# Shaping a minibinder for a YjgF family protein

The target is a bacterial putative translation initiation inhibitor of the YjgF family.

Target sequence: MGQGNYLYIAGQIGWDKDARIVSPDFATQFLQALDNVIAVVREAGGATEHIVKLLIFVTDLDAYRAATVAIGEGWRGRFGKYYPAMSLVKVAGLLEPGALVEIEGVAILP

Starting binder sequence: DDYGEFILRYEFEDDGVLYARADVYADPPYAEVVMFDEETGEPLGFPMILDFDPDDEEDREALENYVERNKAFR

The two are predicted to dock like this:
């Protein structure tokens, strides 16, 4: 760690390229937000293993806990058994109406 | 739909000071991992849920790596 360039990834929510929230479902929004983070990293020339830190903001902790299976399966499909350093915290709300999760992060690019 | 029963706990200590804890549940197996502030003893945020099978050696290694990665980044 300490090789390459640092990429600071602005918070991504579970919306598509047209800025529309993709689903009212928490797990679906979580995985879309995660894919948006991965897309930023890939556009910069990196991959999932280069993501070293994620900070995850959610509005509903019960929804997060209820989504364990779906998030676990989706995570393994993207990262395998790799887990960057992570924190998850509850916030009173997110800026975009309908957003349930926002993910920001740091990557170290090759 | 319901999480399984608690089956075991890993505690991660440095010189007797707890800095992380992983509570493992079955069916499906997963871990809830909490980091602690070593000075205050307070949990740092909500538990992170990791896909985790305690009988899988690679999962045990991934848990240790995750805990150490979080400790180093704090």
């Amino acid at each position: 760690m300490g090789q390459g360039n640092y990429l600071y990834i602005a918070g991504q929510i579970g919306w598509d390229k047209d800025a529309r929230i993709v689903s009212p479902d928490f797990a679906t929004q979580f995985l879309q937000a995660l894919d948006n983070v991965i897309a930023v990293v890939r556009e910069a020339g990196g991959a999932t293993e280069h993501i070293v830190k994620l900070l995850i903001f959610v509005t509903d902790l019960d929804a997060y806990r209820a989504a364990t299976v779906a998030i676990g399966e989706g995570w393994r499909g993207r990262f395998g058994k790799y887990y960057p350093a992570m924190s998850l915290v509850k916030v009173a709300g997110l800026l975009e109406p309908g957003a349930l999760v926002e993910i920001e992060g740091v990557a170290i690019l090759p | 739909d319901d999480y399984g029963e608690f089956i075991l706990r890993y505690e991660f200590e440095d010189d007797g000071v707890l800095y992380a804890r992983a509570d493992v549940y079955a069916d499906p197996p997963y871990a809830e991992v909490v980091m602690f502030d070593e000075e205050t003893g307070e949990p740092l945020g909500f538990p992170m849920i990791l896909d985790f099978d305690p009988d899988d050696e690679e999962d045990r290694e991934a848990l240790e790596n995750y805990v150490e990665r979080n400790k180093a980044f704090r």

All structures and binding effects here are computed predictions, not measurements.

## Mutant 1

Q: Binder Ile49 lies against target Tyr64 and Thr68, and its backbone hydrogen-bonds to Tyr64. If isoleucine 49 to phenylalanine is the only replacement, does predicted binding stay the same?

A: Yes, roughly, so the starting design remains the running best. The ring also reaches target Arg65, but binder Glu32 loses its salt bridge to that arginine, perhaps cancelling the gain.

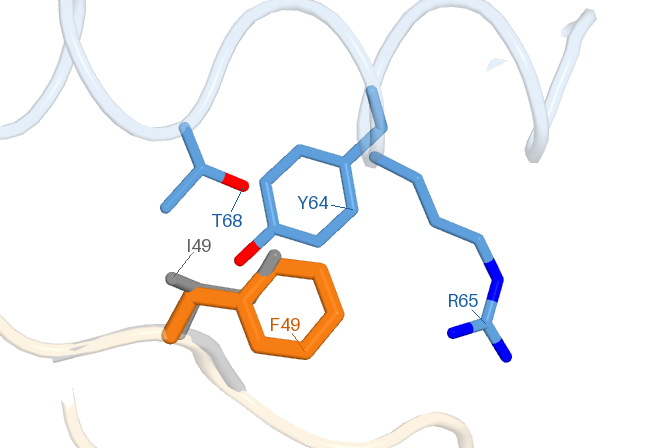
Isoleucine 49 (gray) to phenylalanine (orange), with target Tyr64, Arg65 and Thr68 (blue). Only one of the repeated predictions is pictured each time, with dashes for its possible hydrogen bonds; some don't hold up in repeat predictions, and the text doesn't count them.

## Mutant 2

Q: Binder Leu50 touches target Tyr83, Asn70 meets Ala85 and Met86, and Phe73 covers Val52, Lys53 and Ala85. How does a mutant combining leucine 50 to valine, asparagine 70 to phenylalanine and phenylalanine 73 to tyrosine rank?

A: Below the running best in predicted binding. Its placement is uncertain, so contacts cannot explain why.

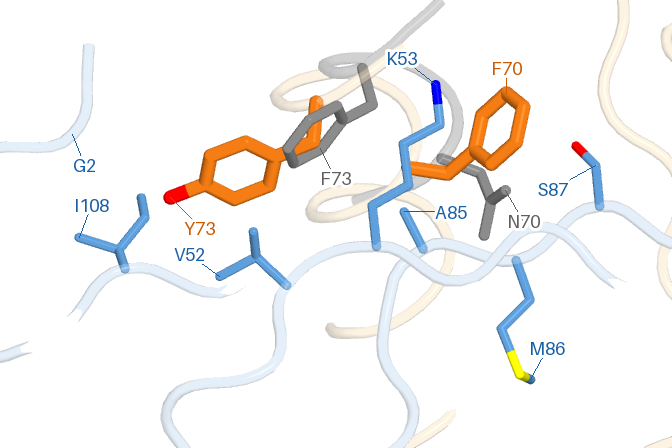
Phenylalanine 73 to tyrosine and asparagine 70 to phenylalanine, near target Val52, Lys53, Ala85 and Met86.

## Mutant 3

Q: Binder Pro47 grazes target Tyr64 and Arg65, Asp59 pairs with Lys81, and Arg69 lies along Tyr82 through Ala85. What do proline 47 to leucine, aspartate 59 to threonine and arginine 69 to methionine do to affinity?

A: They lower predicted affinity. No reliable pose emerges, though removing charged contact residues may contribute.

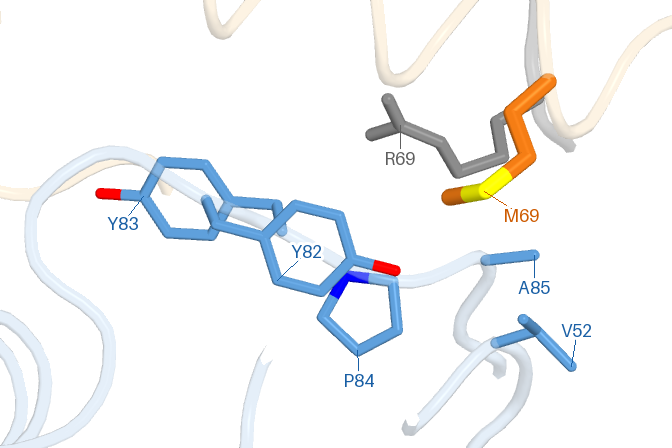
Arginine 69 to methionine, overlaid on the earlier pose beside target Tyr82 through Ala85.

## Mutant 4

Q: Binder Tyr3 hydrogen-bonds to the backbone of target Arg65 and Ala66, while binder Tyr66 touches Tyr83, Pro84 and Met86. With tyrosine 3 to glutamate and tyrosine 66 to phenylalanine, does binding stay the same?

A: Yes, predicted binding is similar, and neither is kept. Both hydroxyls may be dispensable, although the pose is uncertain.

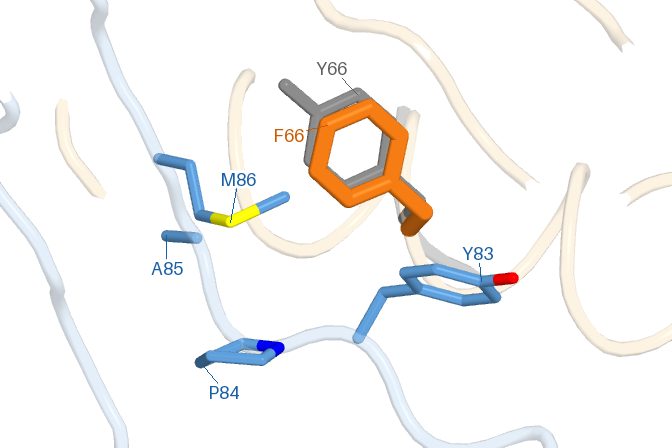
Tyrosine 66 to phenylalanine, beside target Tyr83 through Met86.

## Mutant 5

Q: Binder Ala62 brushes target Lys81, and binder Arg69 hydrogen-bonds to the Tyr83 backbone. Where do alanine 62 to glutamine and arginine 69 to tryptophan place the design?

A: Below the running best in predicted binding. The new contacts are unresolved, but tryptophan may poorly mimic arginine's flexible reach.

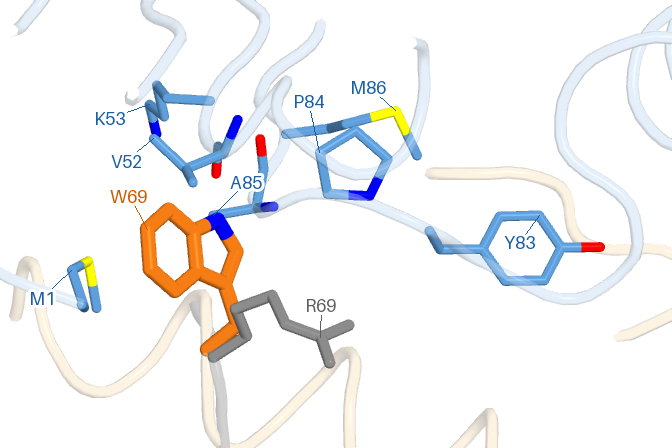
Arginine 69 to tryptophan, overlaid on the earlier pose near target Val52, Lys53 and Tyr83 through Met86.

## Mutant 6

Q: Binder Leu50 rests on target Tyr83, and Phe73 on Val52, Lys53 and Ala85. How do leucine 50 to valine and phenylalanine 73 to isoleucine affect affinity?

A: Predicted affinity falls, with no dependable pose. Smaller, beta-branched side chains may fit less well, but neither replacement is tested alone.

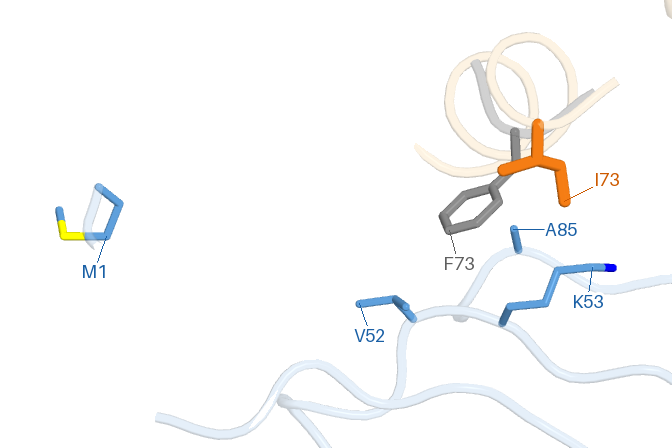
Phenylalanine 73 to isoleucine, with target Val52, Lys53 and Ala85.

## Mutant 7

Q: Binder Phe46 nestles among target Leu61, Tyr64, Arg65 and Leu88; binder Leu50 meets Tyr83, and Asn70 hydrogen-bonds to the Met86 backbone. Is binding unchanged by phenylalanine 46 to glutamate, leucine 50 to tyrosine and asparagine 70 to threonine?

A: Yes, approximately, as modelled, so the running best stands. Glu46 pairs with target Arg65, while Tyr50 hydrogen-bonds to Tyr64 and adds packing against Thr68, Ile71, Gly72 and Trp75. Losing Phe46's contacts and the Met86 hydrogen bond may offset this.

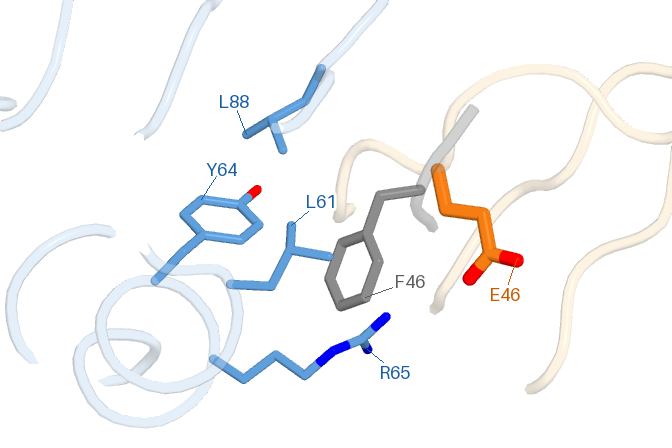
Phenylalanine 46 to glutamate, among target Leu61, Tyr64, Arg65 and Leu88.

## Mutant 8

Q: Binder Arg69 touches target Tyr82, Pro84 and Ala85 and hydrogen-bonds to the Tyr83 backbone. How does arginine 69 to isoleucine rank alone?

A: Below the running best in predicted binding. The pose is uncertain, but a short, nonpolar side chain cannot supply that hydrogen bond, a plausible cause.

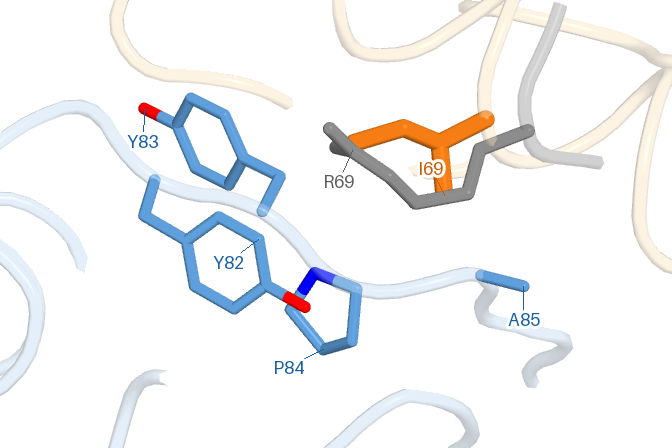
Arginine 69 to isoleucine, beside target Tyr82 through Ala85.

## Mutant 9

Q: Binder Phe46 sits against target Leu61, Tyr64, Arg65 and Leu88, Glu58 pairs with Lys81, and Asn70 meets Ala85 and Met86. What do phenylalanine 46 to tryptophan, glutamate 58 to phenylalanine and asparagine 70 to tyrosine do to affinity?

A: They lower computed affinity. Without a trustworthy pose, crowding and a lost salt bridge are only possibilities.

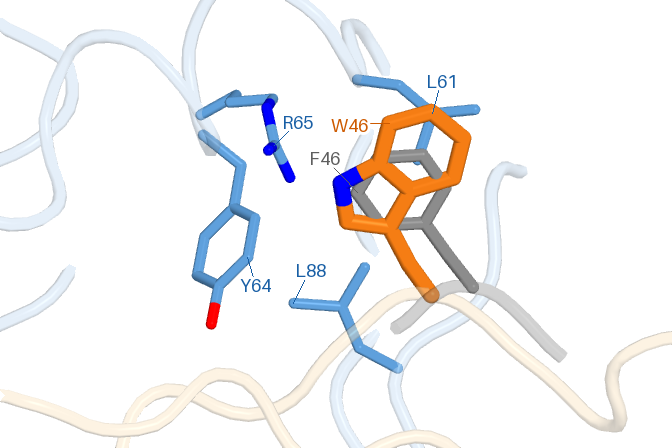
Phenylalanine 46 to tryptophan, among target Leu61, Tyr64, Arg65 and Leu88.

## Mutant 10

Q: Binder Met48 spans target Met86, Ser87 and Leu88, while Leu50 touches Tyr83. Does binding hold steady with methionine 48 to valine and leucine 50 to tyrosine?

A: Yes, the prediction is about level, and neither is kept. Tyr50 again reaches the target helix around Gly72, but Val48 gives up methionine's strand contacts for target Tyr64, and binder Ile49 loses its backbone hydrogen bond. These shifts may balance.

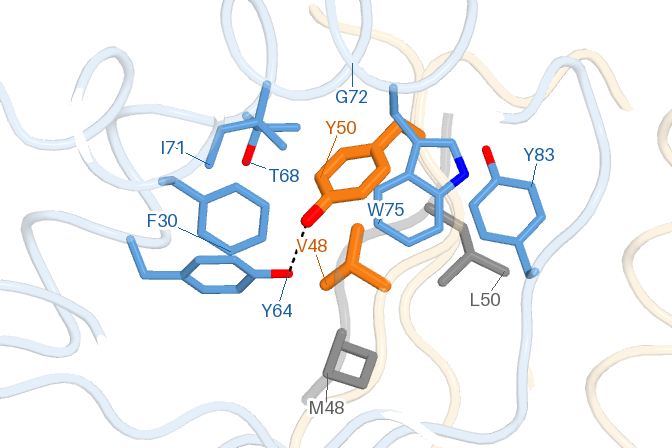
Leucine 50 to tyrosine and methionine 48 to valine, near target Tyr64, Thr68, Trp75 and Tyr83.

## Mutant 11

Q: Binder Ile49 contacts target Tyr64 and Thr68, and Glu58 pairs with Lys81. Where do isoleucine 49 to threonine and glutamate 58 to lysine rank?

A: About level in predicted binding, leaving the running best in place. Thr49 retains the backbone hydrogen bond, and Lys58 still touches target Lys81, suggesting this particular salt bridge is dispensable.

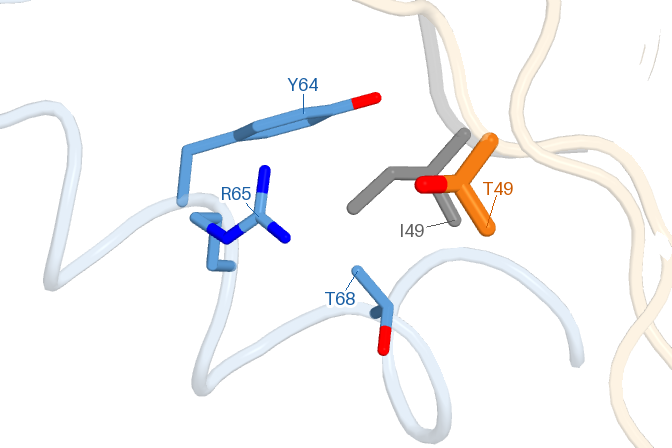
Isoleucine 49 to threonine, with target Tyr64, Arg65 and Thr68.

## Mutant 12

Q: Binder Phe46 shares a backbone hydrogen bond with target Leu88, Asp51 engages Arg76 and Tyr83, and Asn70 meets Ala85 and Met86. What do phenylalanine 46 to glutamate, aspartate 51 to glutamate and asparagine 70 to threonine do to affinity?

A: They raise predicted affinity greatly, making this the running best. Glu46 keeps the backbone bond and lies against target Leu61, Leu88 and Val89. Glu51 pairs with Arg76, and Thr70 hydrogen-bonds to the Met86 backbone.

Mutant 7 also carries Glu46 and Thr70, yet lacks both those hydrogen bonds. The longer Glu51, or keeping Leu50, may allow better seating, but no replacement is isolated.

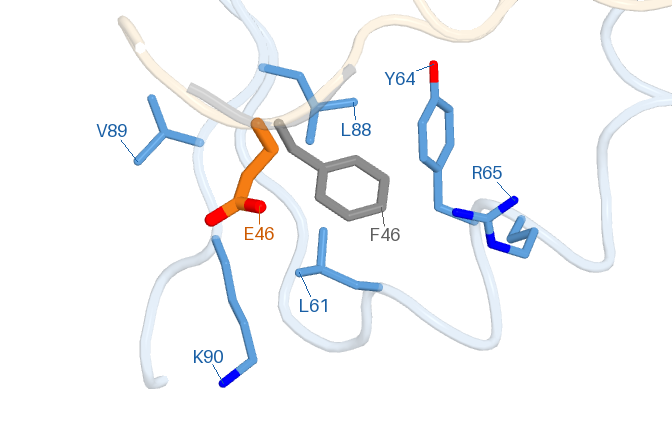
Phenylalanine 46 to glutamate, near target Leu61, Leu88, Val89 and Lys90.

## Mutant 13

Q: Binder Glu51 and Asp59 form salt bridges with target Arg76 and Lys81, respectively. Does binding stay the same with glutamate 51 to glutamine and aspartate 59 to tryptophan?

A: No, predicted binding drops sharply. The geometry is uncertain, but removing acids opposite basic target residues is a likely cause.

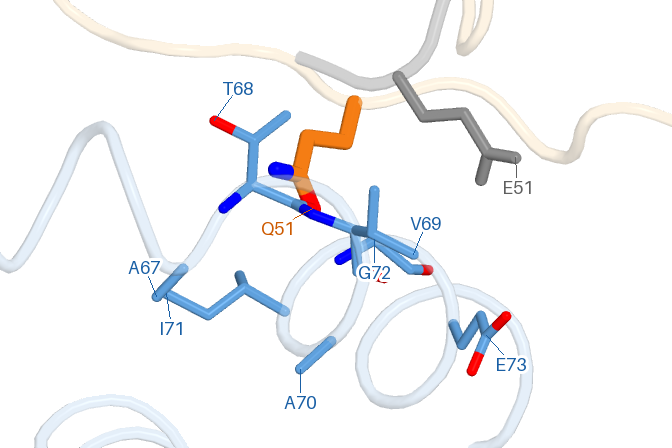
Glutamate 51 to glutamine, overlaid on the earlier pose beside target Ala67 through Glu73.

## Mutant 14

Q: Binder Gly45 only skims target Leu88. How does glycine 45 to tyrosine rank?

A: Above the running best in predicted binding, so it is carried forward. The ring meets target Ser87 and Val89, and binder Glu46 reaches Lys90, though binder Tyr30 leaves Thr68. Covering more of the target strand probably helps.

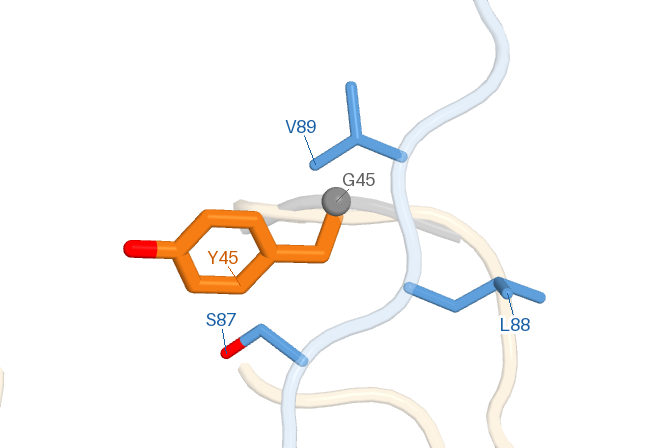
Glycine 45 to tyrosine, with target Ser87, Leu88 and Val89.

## Mutant 15

Q: Binder Asp59 pairs with target Lys81. What does aspartate 59 to asparagine do to affinity?

A: It lowers predicted affinity greatly, leaving no reliable pose. Asparagine is similar in size but neutral, which points to the charge as important.

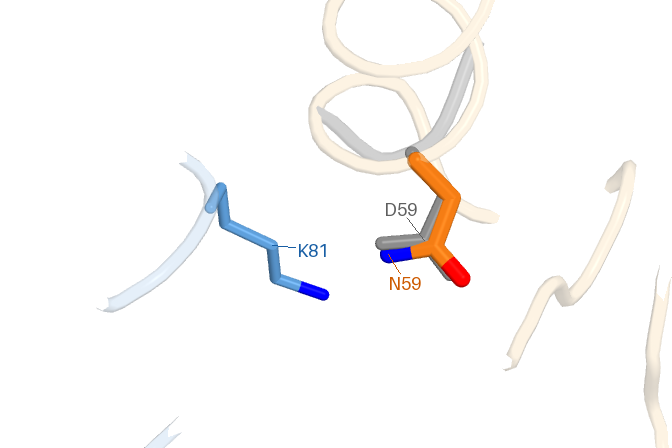
Aspartate 59 to asparagine, overlaid on the earlier pose beside target Lys81.

## Mutant 16

Q: Binder Asp2 and Lys71 have no consistent target partners. Is binding unchanged by aspartate 2 to arginine and lysine 71 to tyrosine?

A: No, predicted binding increases, and both are kept. Arg2 hydrogen-bonds to target Thr68, and binder Glu51 gains contact with Gly72, while Tyr71 finds no lasting partner. Arginine's reach may help, but the two effects cannot be separated.

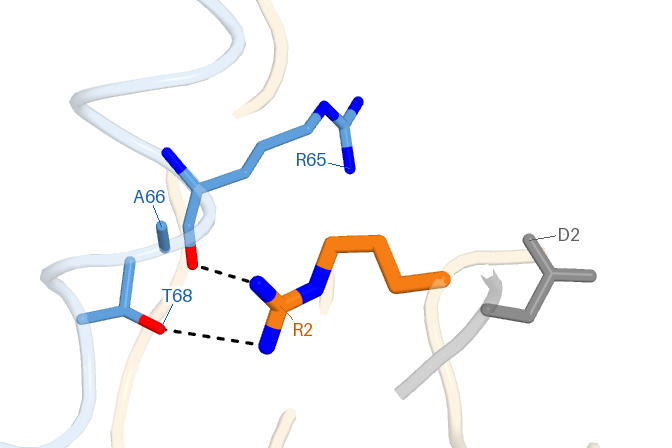
Aspartate 2 to arginine, near target Arg65, Ala66 and Thr68.

## What the target favors

The overall best combines mutants 12, 14 and 16. It is predicted to bind far better than the start, through a confidently modelled interface.

Final sequence: DRYGEFILRYEFEDDGVLYARADVYADPPYAEVVMFDEETGEPLYEPMILEFDPDDEEDREALENYVERTYAFR

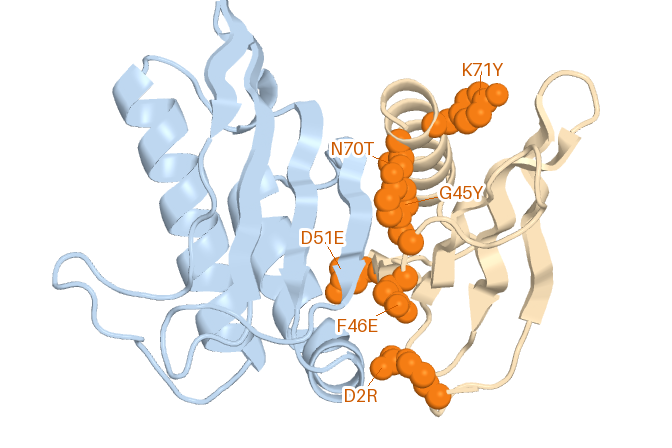
The final complex, with the target pale blue, the binder pale orange and changed side chains as orange spheres.

The predictions favor acids facing the target's basic residues: binder Glu51 opposite Arg76, and Asp56 and especially Asp59 opposite Lys81. Neighboring Glu58 appears more tolerant.

Along target Met86 through Lys90, they favor tyrosine at binder position 45, Glu46 with its backbone hydrogen bond, and nonpolar Met48. Binder Ile49 and Leu50 cover target Tyr64, Thr68 and Tyr83, with Arg2 adding a hydrogen bond nearby. In the binder helix, Tyr66, Arg69 and small, polar Thr70 hydrogen-bond to target backbone, while aromatic Phe73 covers Val52, Lys53 and Ala85.

The clearest things to avoid are neutralizing binder Asp59 and making position 69 nonpolar. Aromatics at 70, valine at 50 and replacements of Phe73 are also disfavored, though that evidence comes only from combined replacements.